Q: What surface does this nanobody cover on the addiction module toxin RelE from Bacillota?

The target sequence is MNKKQVLAELVKNLEECSERGYVFHPKFMYEFQVLLKNATGNEKEIFTLLVKQLNFLKELGTNVCKADSNEIIKNQDRDYYSLHLSGKNFNFRLLMAFDEKDTPKFLVAFYERAGKKKTDYTQYKKVLDSRFEEV

The starting binder is QVQLQESGGGLVQAGGSLRLSCAASGSFLFIIVEGWYRQAPGKQRELVAAIDFFGDTDYANSVKGRFTISRDNAANTVYLQMNSLKPEDTAVYYCNVRALLRNRRSRDYWGQGTQVTVSS

Folding the sequences together gives this model.
């Protein structure tokens, strides 16, 4: 698919998310836009992976942690999920949770710089809890 | 809510230059395309220039080589540099943004318009 086709597919998927009631925290939106701004030249691959992750969410729900290299983040009151957008020149994490109706809330986006080390999500748990309640 | 504010219009002599700005305020989930349209009296609104998410541009044939669209993502602002202006460029210029907001389908958002008048 060319860039314009990938963009159209992403827009279609985001519209479906909105119709299904998915929530995108405003600070998640800002963080993701910053990641994209700093990833010039990789946008087609990033969007292709994002569409793939959104399709996994639609098909798998809470089992999305079993798709790709995605991870579950165990926490006291609720589990969080890390969706990976990883390629040769970028390594993004999209942190989200499901509300009481199993509807996704996207809460944090960041660039993972650990390389081969396992990601330590401890630093995000308080922010995830706070942002979950804000939306 | 989204608001678009155009600026930079005015009166200019043929051969002159103007720079239009469009500042967007509000929370977009995703901006798809940004652009400029114009409408002269008695004519339909026509595309002048557009820039998509990837930075790819599209221009009306009548302005190619004279007008340049650009974007400053940090300022949420789109520019139209208009050089070598001609009387036939006289029109109201409208900023357009196609975008998704939270919990909505993609929509077109329009500015109020800014008058450009090119005198001979």

A: A mostly helical face, with hydrophobic Leu7, Val11, Leu14 and Phe47 alongside charged Lys3 and Glu15. Numbering is sequential along each chain, not by antibody convention. All structures here are modeled, so every effect on binding is a prediction.

Q: Each step modifies the best binder so far, the parent sequence. True or false: isoleucine 32 to threonine with phenylalanine 54 to isoleucine weakens binding.

A: True, it is predicted to bind less well. Position 32 in CDR1 and position 54 in CDR2 both lose target Leu7, suggesting poorer hydrophobic coverage.

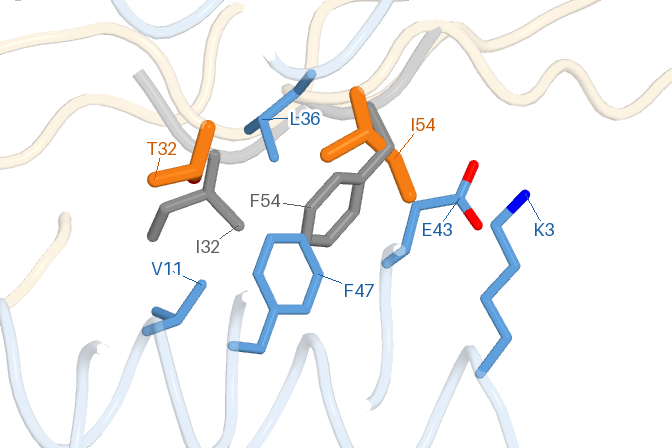
Isoleucine 32 to threonine and phenylalanine 54 to isoleucine, old side chains gray and new orange, with target Val11 and Phe47 in blue. These views use one predicted model apiece and draw its polar contacts as dashes; the discussion ignores those that don't recur across predictions.

Q: Is phenylalanine 54 to isoleucine with asparagine 103 to proline expected to enhance or reduce affinity?

A: To reduce it greatly. No reliable binding arrangement emerges, so contacts cannot say which replacement is responsible.

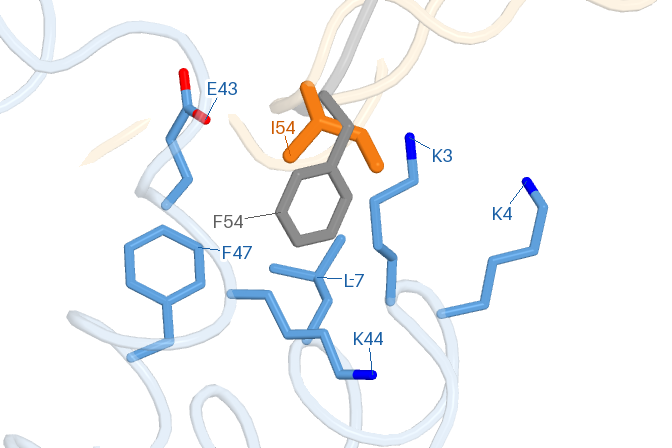
Phenylalanine 54 to isoleucine, overlaid on the parent's pose near target Leu7 and Phe47.

Q: How would phenylalanine 54 to leucine with asparagine 103 to arginine change the interaction?

A: It is predicted to strengthen it, and this becomes the parent sequence. The binder shifts, with Leu54 against the target's nonpolar Val6, Leu7 and Leu36. In CDR3, Arg103 forms backbone hydrogen bonds with target Ser18, which asparagine only grazes. Either replacement could be helping.

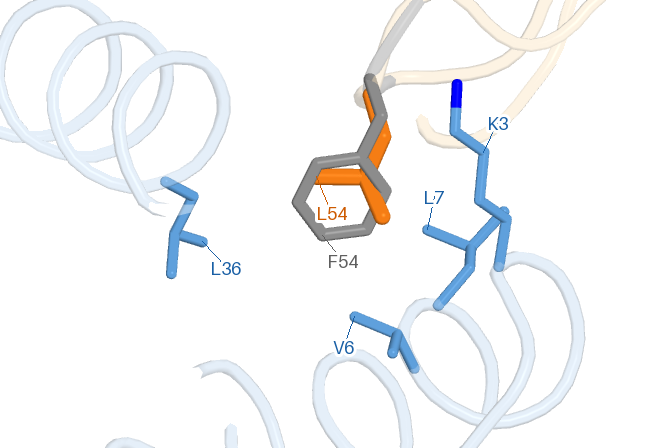
Phenylalanine 54 to leucine, with target Val6, Leu7 and Leu36.

Q: True or false: isoleucine 32 to valine with phenylalanine 53 to glutamine weakens binding.

A: True, predicted binding falls. Val32 keeps target Leu7 and Val11, but the binder moves, and position 53 trades target Leu10, Met29 and Gln33 for Phe47.

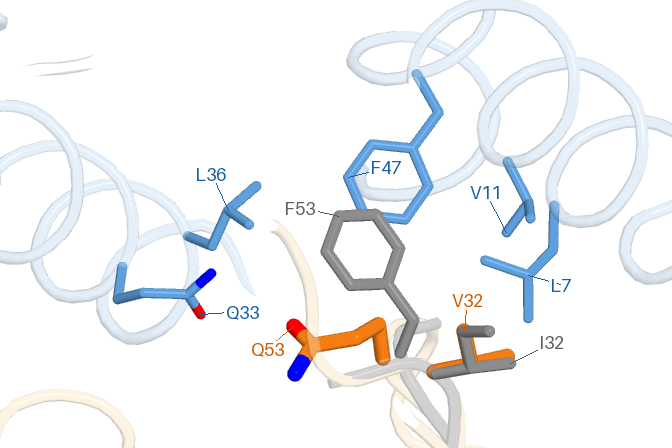
Isoleucine 32 to valine and phenylalanine 53 to glutamine, with target Val11 and Phe47.

Q: Should leucine 54 to glutamate with serine 106 to histidine enhance or reduce affinity?

A: A large reduction is expected, with no dependable pose. Putting a charge where leucine meets hydrophobic side chains is a plausible cause.

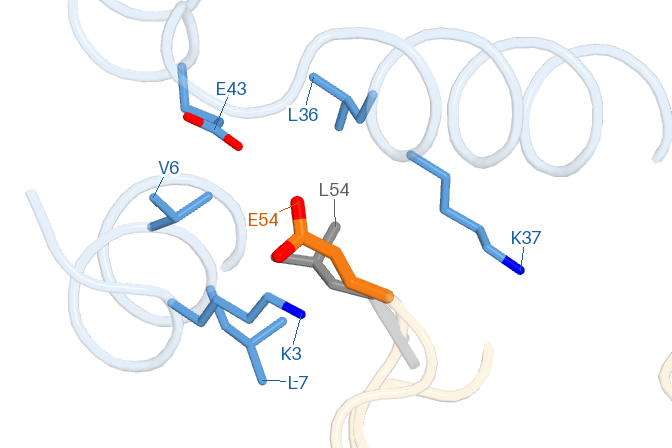
Leucine 54 to glutamate, overlaid on the parent's pose near target Leu7 and Leu36.

Q: How would aspartate 56 to serine with arginine 102 to glutamine change things?

A: Predicted binding hardly changes, so the parent sequence stays. Ser56 gives up target Lys3 and brushes Lys4, while Gln102, like arginine, only skims the target.

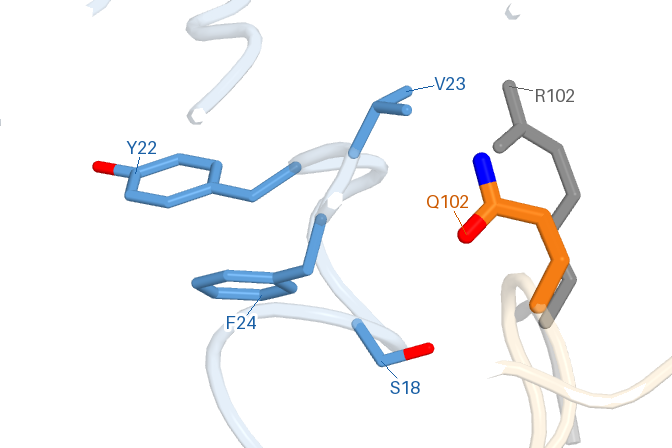
Arginine 102 to glutamine, with target Ser18, Tyr22, Val23 and Phe24.

Q: True or false: leucine 29 to arginine weakens binding.

A: True, the predicted loss is large, and the pose becomes uncertain. This CDR1 leucine lightly touches target Ser18, Phe24 and Met29, a mostly nonpolar spot that may not accommodate a long, charged side chain.

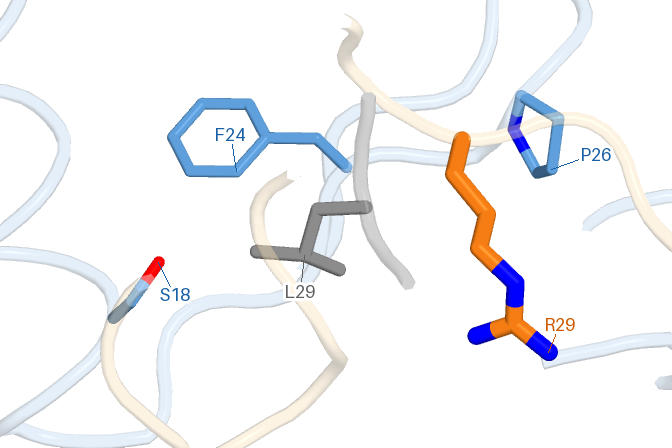
Leucine 29 to arginine, with target Ser18, Phe24 and Pro26.

Q: Is arginine 102 to tyrosine expected to be affinity-enhancing or affinity-reducing?

A: Neither, and it is not kept. Both side chains make only glancing contact around target Ser18.

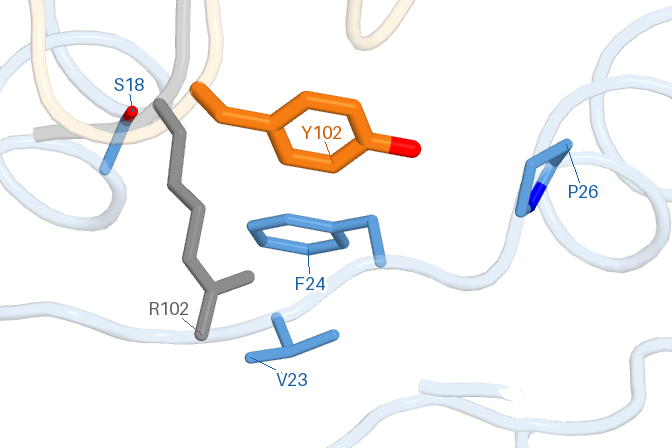
Arginine 102 to tyrosine, with target Ser18, Phe24 and Pro26.

Q: How would arginine 107 to glutamate change the interaction?

A: No real change is predicted, and the parent sequence stands. Neither side chain at this CDR3 position steadily touches the target, though binder Arg105 gains a salt bridge to target Glu15.

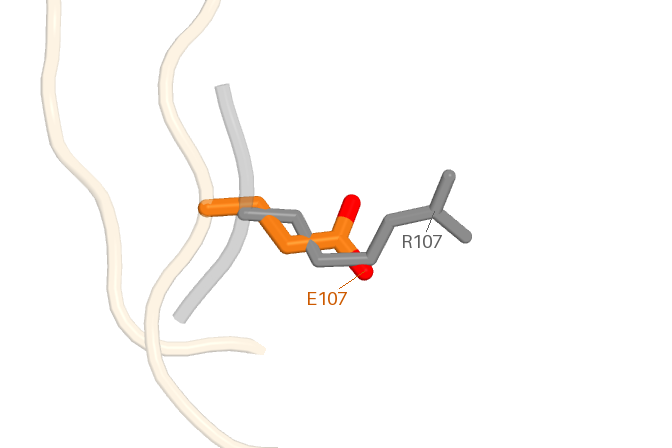
Arginine 107 to glutamate, with no target residue close enough to show.

Q: True or false: aspartate 56 to isoleucine with serine 106 to glycine weakens binding.

A: True, predicted binding drops sharply, leaving no trustworthy pose. The step removes an acid beside target Lys3 and a hydroxyl bonded to target Glu15, but their effects cannot be separated.

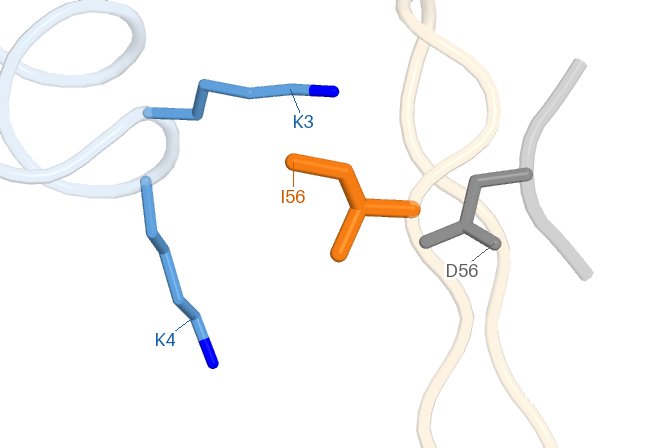
Aspartate 56 to isoleucine, with target Lys3 and Lys4.

Q: Should phenylalanine 53 to histidine with serine 106 to histidine enhance or reduce affinity?

A: It is expected to reduce it. His106 preserves the hydrogen bonds to target Glu15, but the binder shifts, and position 53 leaves target Leu10, Met29 and Gln33 for Leu7 and Phe47.

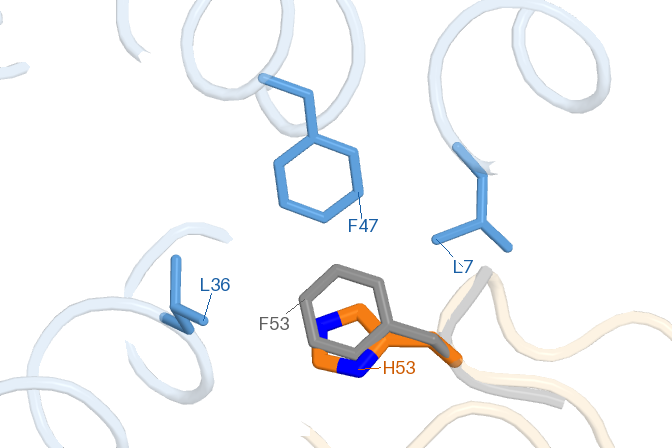
Phenylalanine 53 to histidine, with target Leu7, Leu36 and Phe47.

Q: How would phenylalanine 53 to serine, arginine 102 to tyrosine and serine 106 to glycine change the interaction?

A: They are predicted to strengthen it, and all carry forward. Ser53 meets target Phe47, Tyr102 settles against target Val23, Phe24 and Met29, and Gly106 keeps the backbone bond to target Glu15. Binder Phe30 gains target Leu7, Leu10 and Val11. Since tyrosine alone is neutral, any benefit from it may depend on the shifted pose.

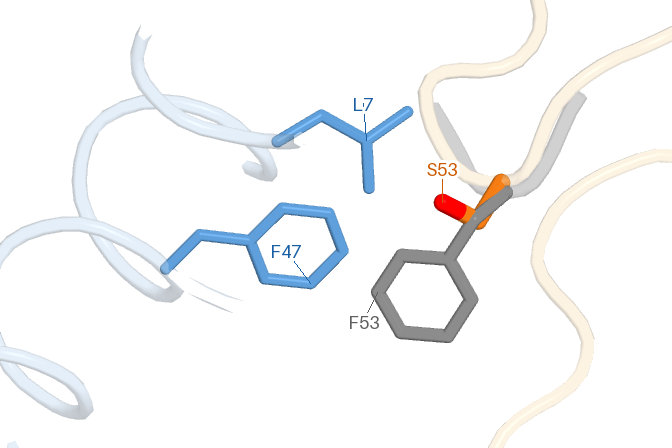
Phenylalanine 53 to serine, with target Leu7 and Phe47.

Q: True or false: serine 53 to phenylalanine with tyrosine 102 to glutamine weakens binding.

A: True, it is predicted to bind far less well. Gln102 exchanges the ring's packing for a hydrogen bond to the backbone of target Tyr22. Phe53 reaches more of the target, but binder Phe30 loses target Leu10 and Phe47, so the two rings may compete.

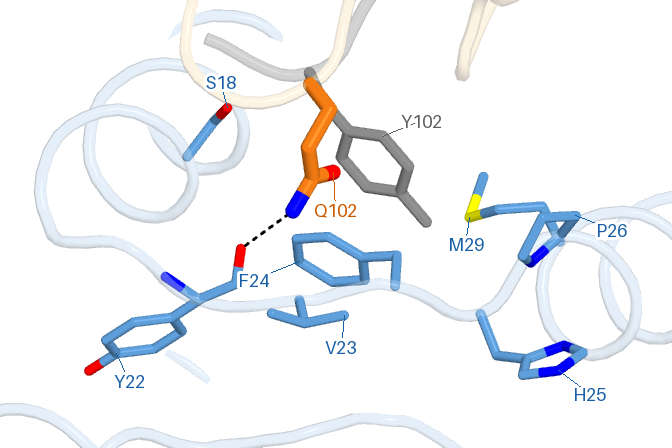
Tyrosine 102 to glutamine, with target Tyr22, Phe24 and Met29.

Q: Is threonine 57 to isoleucine expected to enhance or reduce affinity?

A: To enhance it, so it joins the parent sequence. Neither residue at this CDR2 position has a steady target partner, so contacts leave the gain unexplained.

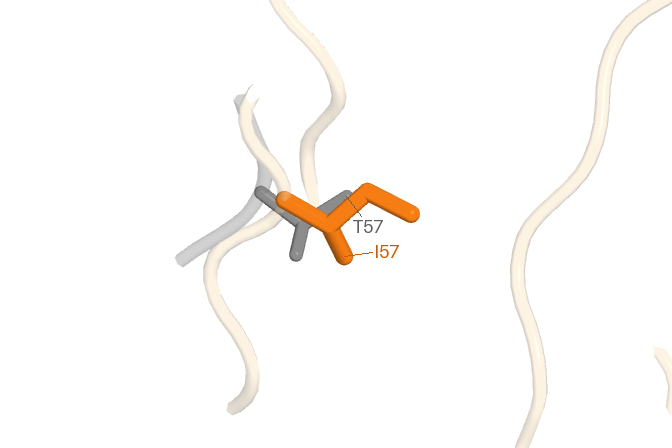
Threonine 57 to isoleucine, with no target residue close enough to show.

Q: How would serine 53 to phenylalanine, leucine 54 to phenylalanine and tyrosine 102 to arginine change the interaction?

A: They are predicted to weaken it greatly. Both new rings touch target Leu7 and Phe47, but binder Phe30 loses target Leu7, Leu10 and Val11, and position 102 lets go of target Val23 and Phe24.

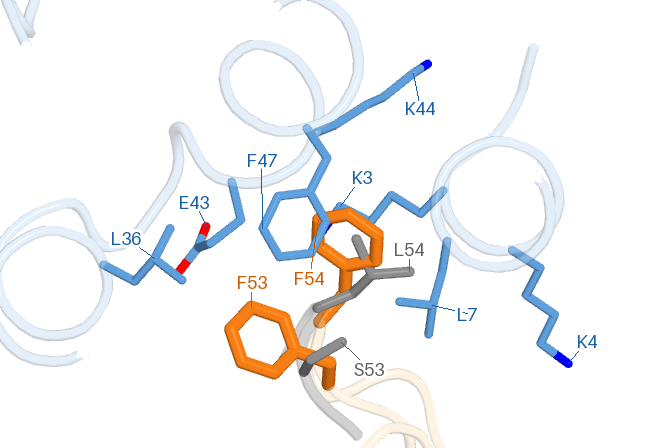
Serine 53 and leucine 54 each to phenylalanine, with target Leu7 and Phe47.

Q: True or false: leucine 100 to isoleucine, tyrosine 102 to phenylalanine and arginine 105 to leucine weaken binding.

A: True, the predicted loss is large. Ile100 keeps leucine's partners, but Phe102 loses target Val23, and Leu105 cannot form arginine's salt bridges to target Glu15 and Glu19. Lost charge pairing may contribute.

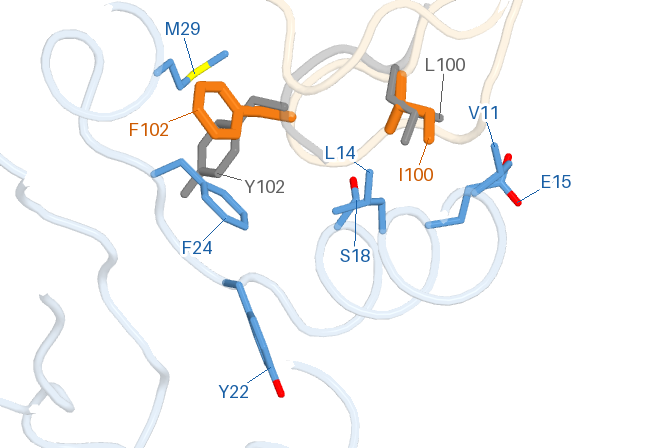
Leucine 100 to isoleucine and tyrosine 102 to phenylalanine, with target Leu14, Glu15 and Phe24.

Q: Should leucine 29 to tyrosine with isoleucine 32 to valine enhance or reduce affinity?

A: A steep reduction is expected. Tyr29 retains target Phe24 and Met29, and Val32 keeps target Val11 while adding Leu7, so local contacts do not explain it. Elsewhere, binder Phe30 loses target Val11.

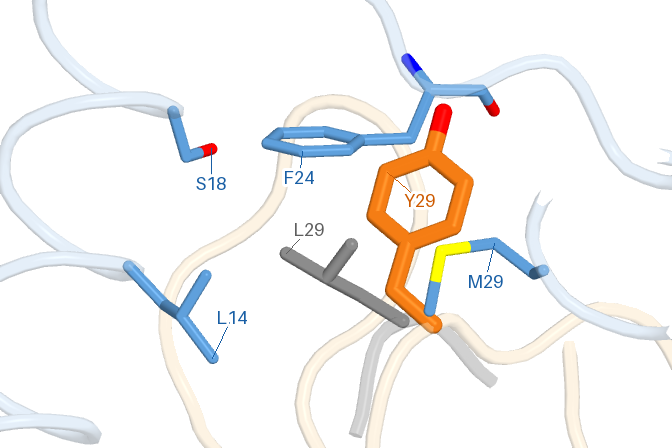
Leucine 29 to tyrosine, with target Phe24 and Met29.

Q: How would valine 33 to alanine with leucine 100 to proline change the interaction?

A: It is predicted to strengthen it, and both are kept. Pro100 covers target Val11, Leu14 and Glu15 as leucine does, and position 33 in CDR1 still has no steady contact. Binder Ser27 gains target Met29 and Tyr30, and framework Asn76 hydrogen bonds to target Lys37, perhaps through altered loop shape.

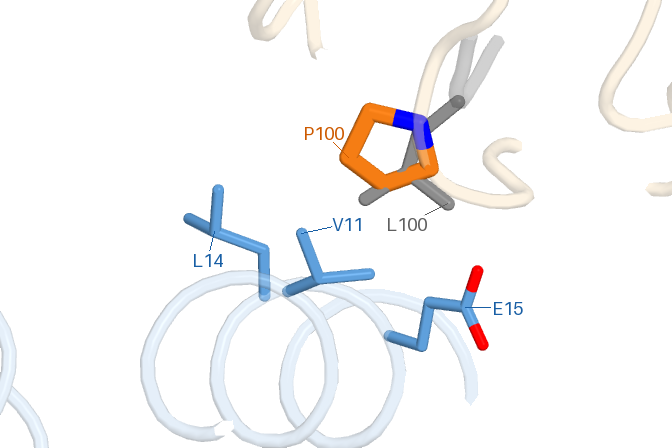
Leucine 100 to proline, with target Val11, Leu14 and Glu15.

Q: Which design is best overall?

A: This last one, predicted to bind far better than the start, with a confidently modeled interface: QVQLQESGGGLVQAGGSLRLSCAASGSFLFIIAEGWYRQAPGKQRELVAAIDSLGDIDYANSVKGRFTISRDNAANTVYLQMNSLKPEDTAVYYCNVRAPLYRRRGRDYWGQGTQVTVSS

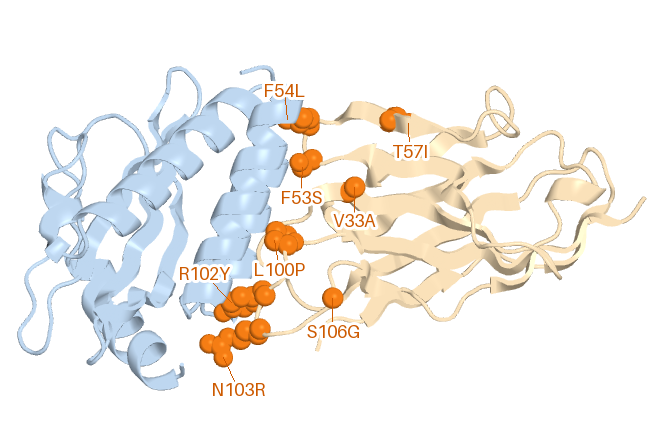
The final complex, target pale blue and binder pale orange, with side chains that differ from the start as orange spheres.

Q: What does this target want from a binder?

A: The predictions favor hydrophobic cover for its helical face, from binder Phe30, Ile32, Leu54 and Pro100, with Leu29 and Tyr102 against target Phe24. Around that, binder Asp52 and Asp56 pair with target lysines, while CDR3 offers backbone hydrogen bonds and an arginine to target Glu15. Small Ser53 and aromatic Tyr102 are favored in combination with Gly106, as is Ala33 with Pro100. Only Ile57 shows a gain by itself.

They disfavor arginine at binder position 29. With less certainty, because the replacements come in groups, they also disfavor tyrosine at 29, glutamate at 54, leucine in place of Arg105, and restoring Phe53 while giving up Tyr102.